Mutations in a minibinder against a Mesorhizobium YegJ family protein

The target was a YegJ family protein from Mesorhizobium, possibly one domain of it: MTAATAQALARLDEFLALSEAPPPGTDRFKLKVKVRDGNVTEHFWVIPFRRTETGFVGILANEPEEVHNVVLGQNIEFTRDDVSDWGYTRDGRQVGSFTVCVMFKRISKEEADTMRDKYGFDC

The starting binder was: NIADLAKLAQQAYDADNYDDKIALYEDILDKLEKGEIPGVKDKDTVENFKVVVVDELLIALDKRRRQ

The predicted pose of the binder on its target:
């Protein structure tokens, strides 16, 4: 488990509470979810989503690249154990998305600065 | 209906190299911002997919740097 995922999971209950009773100025609540296809695991943003009796259901919002058992736009069911990140928008700024923030250390400073400024990231 | 967005995303998935992938994801973001994807005009839907495509663009930038 990555440090970014550990950060996300440490505050997941707080995030879920917000998503179920959104304060003014918040929206775009999303979960990053692991999907397994044989020996391959791929992560997807799921937005929107809702809680169910046994877990969650939501719309898979990334085009699959490595797995073949799901498609963009599919309603998928998953559990808390499948979650690897979360995020939402507050007044135009990204909150959470810890696995995205890791990427800013791995790309060039110029690219990271551009993406942070253009898409409202503070990390 | 997200069929046109899915087609654009598939083209980016199928790209032969990361320079082309990055250009295709940037094009998707531009089209989303301008409302140019048929069936994806609702502001909530547009903004939801923009956030997701930004993540894909970042992954592609990282992979290009690491190859």
């Amino acid at each position: 488990m990555t440090a970014a995922t550990a950060q996300a999971l440490a505050r997941l209950d707080e995030f879920l509470a917000l998503s179920e009773a959104p304060p003014p100025g918040t929206d775009r609540f999303k979960l990053k979810v692991k999907v397994r296809d044989g020996n391959v695991t791929e992560h997807f943003w799921v937005i929107p989503f809702r809680r169910t009796e046994t877990g969650f259901v939501g719309i898979l919002a990334n085009e699959p690249e490595e797995v073949h058992n799901v498609v963009l736009g599919q309603n998928i069911e998953f559990t808390r154990d499948d979650v690897s990140d979360w995020g939402y928008t507050r007044d135009g700024r990204q909150v959470g998305s810890f696995t995205v923030c890791v990427m800013f250390k791995r790309i060039s400073k110029e690219e990271a600065d551009t993406m942070r400024d253009k898409y409202g990231f503070d990390c | 209906n997200i069929a046109d967005l899915a087609k654009l995303a598939q083209q980016a998935y199928d790209a032969d190299n990361y320079d082309d992938k990055i250009a295709l994801y940037e094009d998707i973001l531009d089209k989303l911002e301008k409302g140019e994807i048929p069936g994806v005009k609702d502001k909530d839907t547009v903004e939801n997919f923009k956030v997701v495509v930004v993540d894909e663009l970042l992954i592609a930038l990282d992979k290009r740097r690491r190859q």

All structures and changes in binding described here were computed, not measured.

V54->W was predicted to be highly detrimental to binding relative to the starting design, the first baseline. In binder helix 3, valine rested against target Y119 and F121, whereas the variant could not be placed reliably on the target. Tryptophan may have been too large for that space.

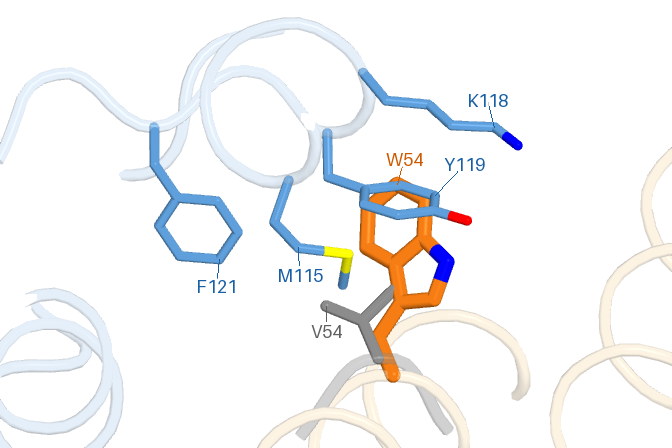
V54->W laid onto the baseline pose near target M115, Y119 and F121, with the old side chain gray, the new one orange and target residues blue. These views use one predicted model apiece and draw its polar contacts as dashes; the discussion ignores those that don't recur across predictions.

The predicted effect of E33->H on target engagement was a large reduction. This helix 2 glutamate only grazed target Y119, and the variant's binding position was uncertain. So marginal a contact did not explain the loss.

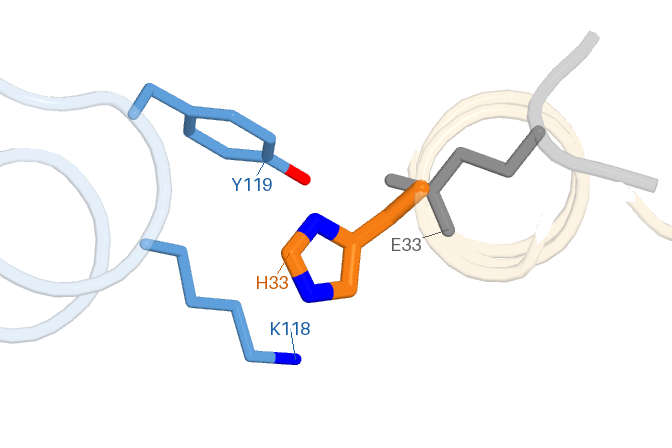
E33->H beside target K118 and Y119.

The V52->T variant was dropped, with weaker predicted binding. The helix 3 valine sat against target W45, A61 and N62, and threonine left no dependable model of the complex. The two are similar in size, so burying a polar hydroxyl was the plausible cost.

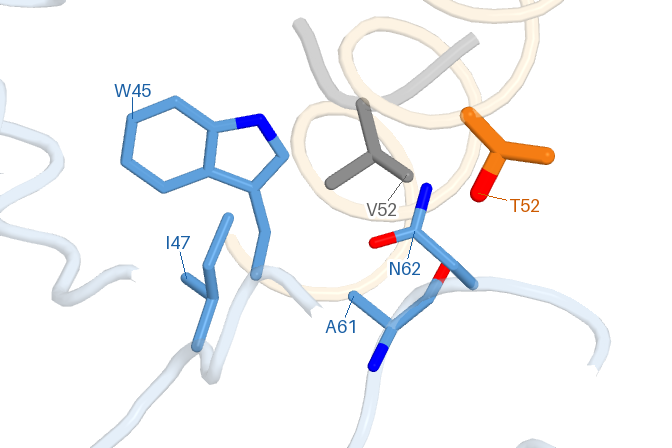
V52->T among target W45, I47, A61 and N62.

V54->M was likely very harmful to binding compared with the baseline. Replacing the valine beside target Y119 and F121 again left the docking uncertain. Since flexible methionine and rigid tryptophan both fared poorly, the site appeared to need a compact side chain.

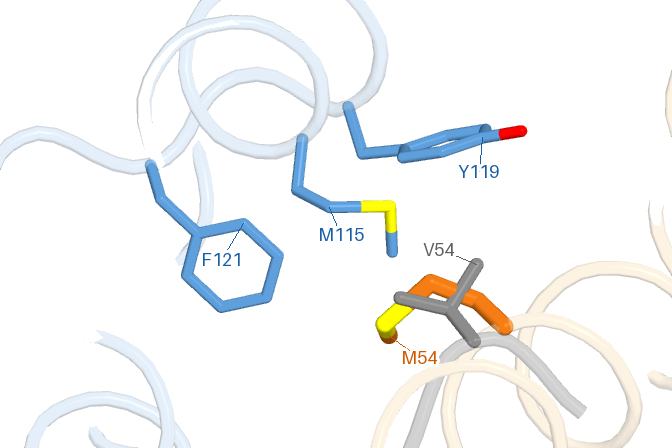
V54->M near target M115, Y119 and F121.

With N48->D, modelled engagement improved, and this variant became the baseline. In helix 3, a hydrogen bond to target R28 became a salt bridge, while packing against target I47 remained. Several contacts shifted elsewhere, but the likeliest benefit was a complementary charge with no added bulk.

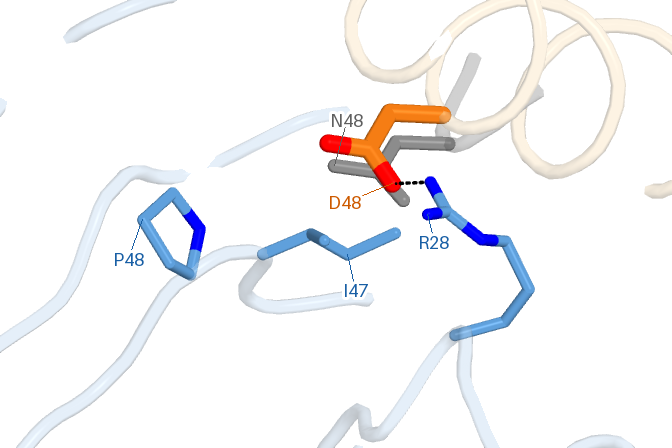
N48->D with target R28, I47 and P48.

The Q10->R variant was kept as the new baseline, with far stronger predicted binding. The helix 1 glutamine had no consistent partner, but arginine formed a salt bridge with target E63 and a hydrogen bond to the backbone of target P64. Its length and positive charge seemed to suit this acidic loop. Nearby contacts also rearranged, with binder Y13 gaining a hydrogen bond to the target E65 backbone.

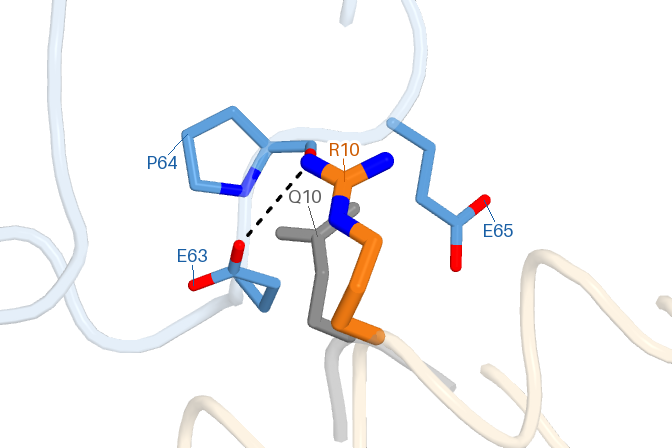
Q10->R near target E63, P64 and E65, with the earlier binder laid onto the new pose.

R65->E was likely neutral for binding, so the baseline stood. Near the end of helix 3, arginine hydrogen-bonded to the backbone of target R106 and leaned on I107, while glutamate merely brushed target R106 and S108. The arginine's contacts were apparently dispensable.

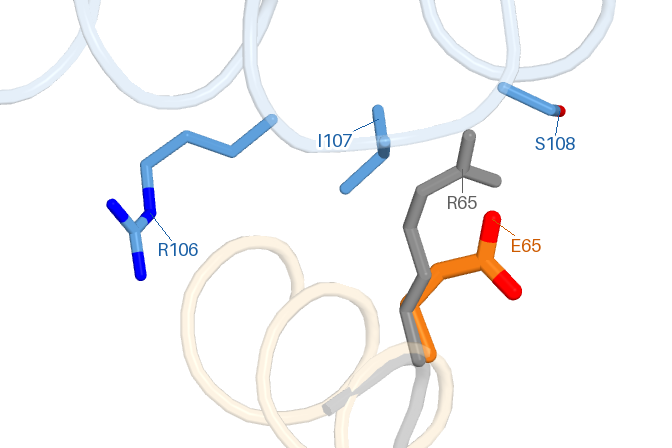
R65->E beside target R106, I107 and S108.

The computed effect of L58->W was reduced engagement. Leucine in helix 3 fitted against target M103, F104 and M115, and tryptophan also reached target V100, I107 and F121. Other contacts changed, including loss of the hydrogen bond from binder Y25 to target E65. The larger ring may have touched more of this hydrophobic patch at the price of shifting the binder.

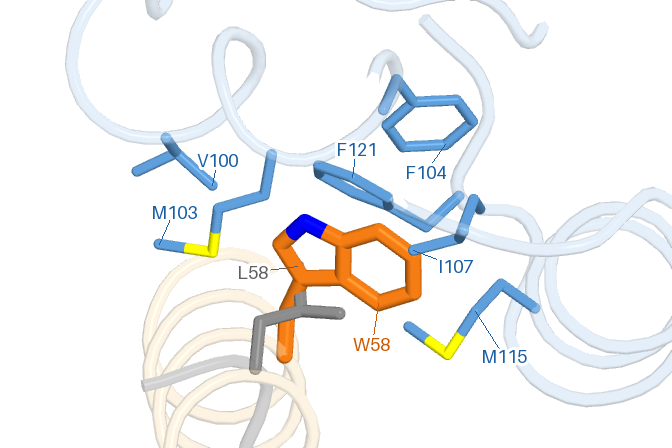
L58->W among target V100, M103, F104, I107, M115 and F121.

The L61->F variant was set aside because it was expected to bind less well. This helix 3 leucine touched target I107, and phenylalanine added target E111 and M115. However, binder R10 lost its backbone hydrogen bond, and binder L29 and K50 left target Y119, again suggesting that local bulk disturbed the wider fit.

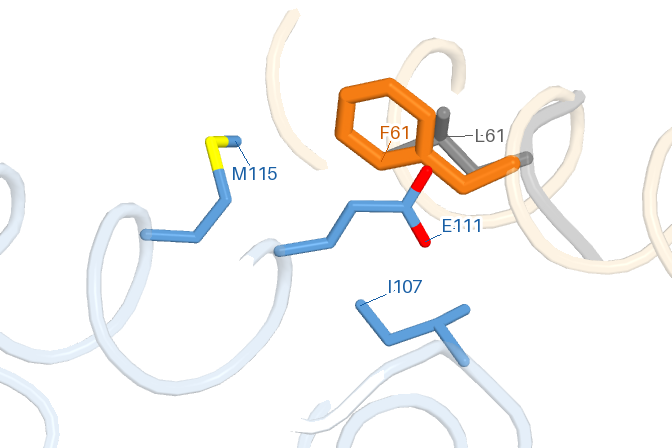
L61->F near target I107, E111 and M115.

R65->Y was predicted to be strongly detrimental relative to the baseline. Tyrosine lay against target R106, I107 and S108 without arginine's hydrogen bond, and binder Y13 and Y25 lost their hydrogen bonds to target E65. Glutamate had given up the arginine's bond harmlessly, so accommodating the ring was the more plausible problem.

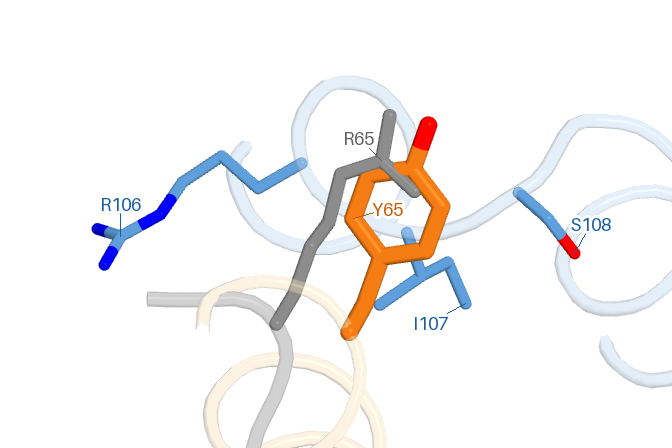
R65->Y with target R106, I107 and S108.

With R66->E, predicted engagement fell. At the tip of helix 3, arginine touched target R106 and hydrogen-bonded to its backbone despite their like charges. Glutamate replaced these contacts with a salt bridge, while binder Y13 lost its bond to target E65. A probably exposed charge pair may have been worth less than the contacts it displaced.

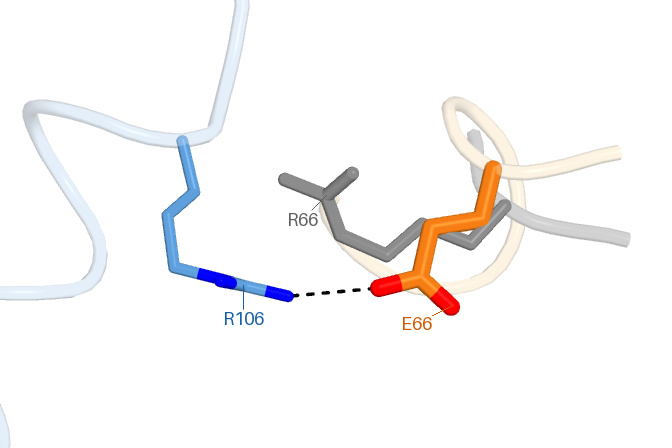
R66->E beside target R106.

The Y13->F variant was discarded, with poorer modelled binding. The helix 1 ring still rested on target E65 but could no longer hydrogen-bond to its backbone. No other contacts changed, which pointed to the hydroxyl as useful against this polar loop.

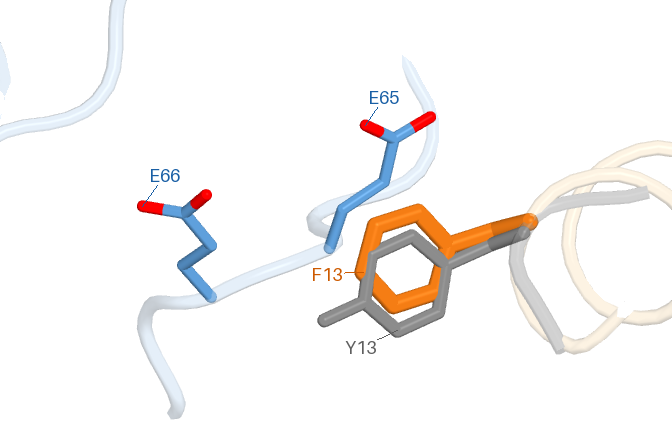
Y13->F near target E65 and E66.

D55->Y was likely far worse for binding than the baseline. Midway along helix 3, aspartate made a salt bridge with target K32 and a hydrogen bond to target W45. Tyrosine still touched target V100 and hydrogen-bonded to K32, but gave up both the charge pair and the W45 bond. A short carboxylate seemed particularly suited to serving both partners.

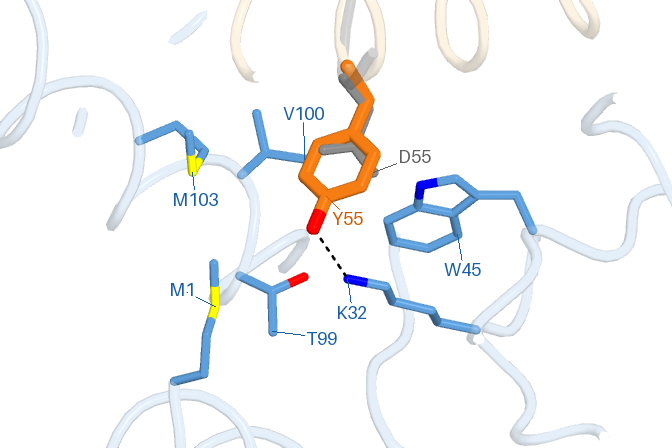
D55->Y among target K32, W45, V100 and M103.

The predicted effect of E47->Y was a sharp fall in engagement. The helix 3 glutamate lay against target R28, and tyrosine kept that contact, reached target T89 and hydrogen-bonded to target Q94. These contacts did not explain the result, though removing a negative charge near the arginine may have mattered.

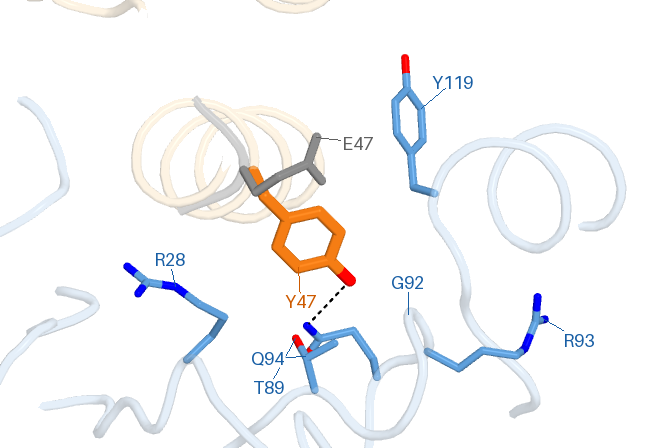
E47->Y with target R28, T89 and Q94.

The A6->L variant was dropped, with much weaker computed binding. Alanine in helix 1 only skimmed target E63 and L72. Leucine pressed against L72, but binder I2, A9 and R10 each lost a contact, as though the larger side chain had propped the helix away.

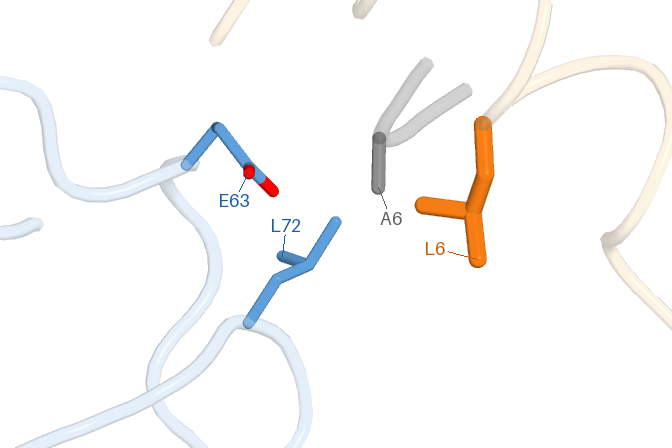
A6->L near target E63 and L72.

I2->Y was likely beneficial for binding and was carried into the baseline. In the binder's N-terminal loop, isoleucine touched target L72, whereas tyrosine covered both L72 and G73. A loop may accommodate a broad ring more easily than a closely docked helix, although binder Y13 did lose its bond to the target E65 backbone.

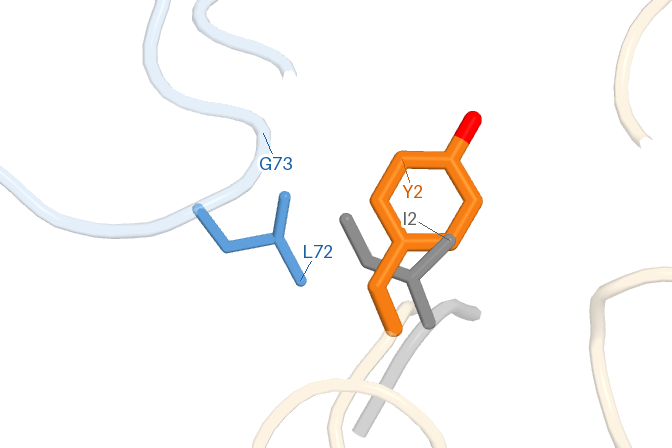
I2->Y beside target L72 and G73.

With D44->Y, modelled engagement was comparable to the baseline, which was retained. The helix 3 aspartate held target R28 through packing, a salt bridge and a backbone hydrogen bond, while tyrosine kept only the packing. Binder D48, also paired with R28, perhaps made this charge redundant.

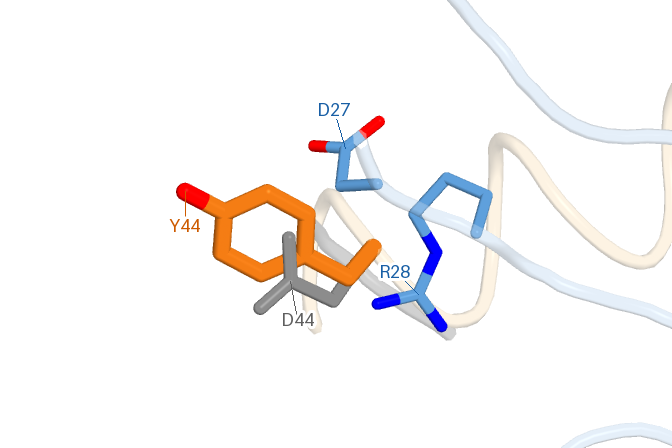
D44->Y near target D27 and R28.

The F49->N variant was rejected, as it was predicted to bind far worse. Phenylalanine in helix 3 spanned target A61 and L72, but asparagine scarcely reached A61. The smaller, polar side chain presumably left that hydrophobic surface poorly covered.

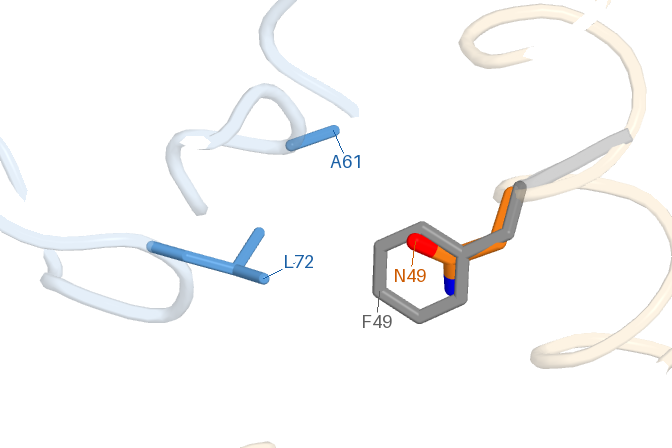
F49->N with target A61 and L72.

The best design overall carried I2->Y + Q10->R + N48->D, had a confidently modelled interface, and was predicted to bind far better than the start.

Its sequence was: NYADLAKLARQAYDADNYDDKIALYEDILDKLEKGEIPGVKDKDTVEDFKVVVVDELLIALDKRRRQ

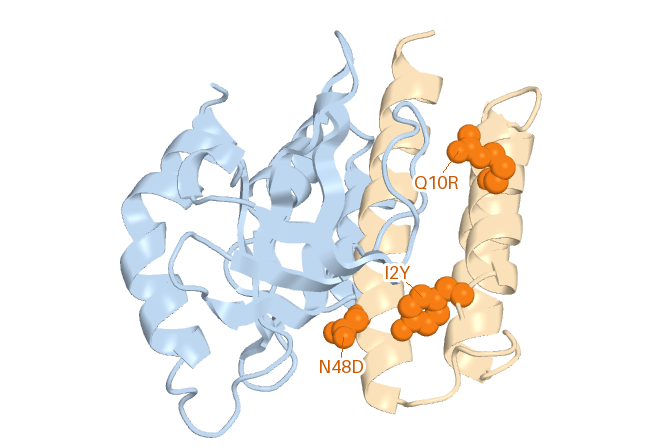
The whole final complex, with the target pale blue, the binder pale orange and the side chains of I2->Y + Q10->R + N48->D as orange spheres.

The predictions favored a binder that laid helix 3 along the target and matched its charges: aspartates at binder positions 48 and 55 for target R28 and K32, and arginine at helix 1 position 10 for target E63. The binder's nonpolar contacts did best with closely fitted sizes, namely valine at 52 and 54, leucine at 58 and 61, and phenylalanine at 49. Toward the N-terminus, they favored tyrosine at 2 and 13 and a small alanine at 6. Binder positions 44 and 65 each tolerated losing a polar contact, while E33, E47 and R66 were better retained, for less clear reasons.

The changes to avoid, by these predictions, were polar side chains at binder positions 49 and 52, loss of the carboxylate at 55, and extra bulk at 6, 54, 58, 61 or 65, even when the larger residue touched more of the target.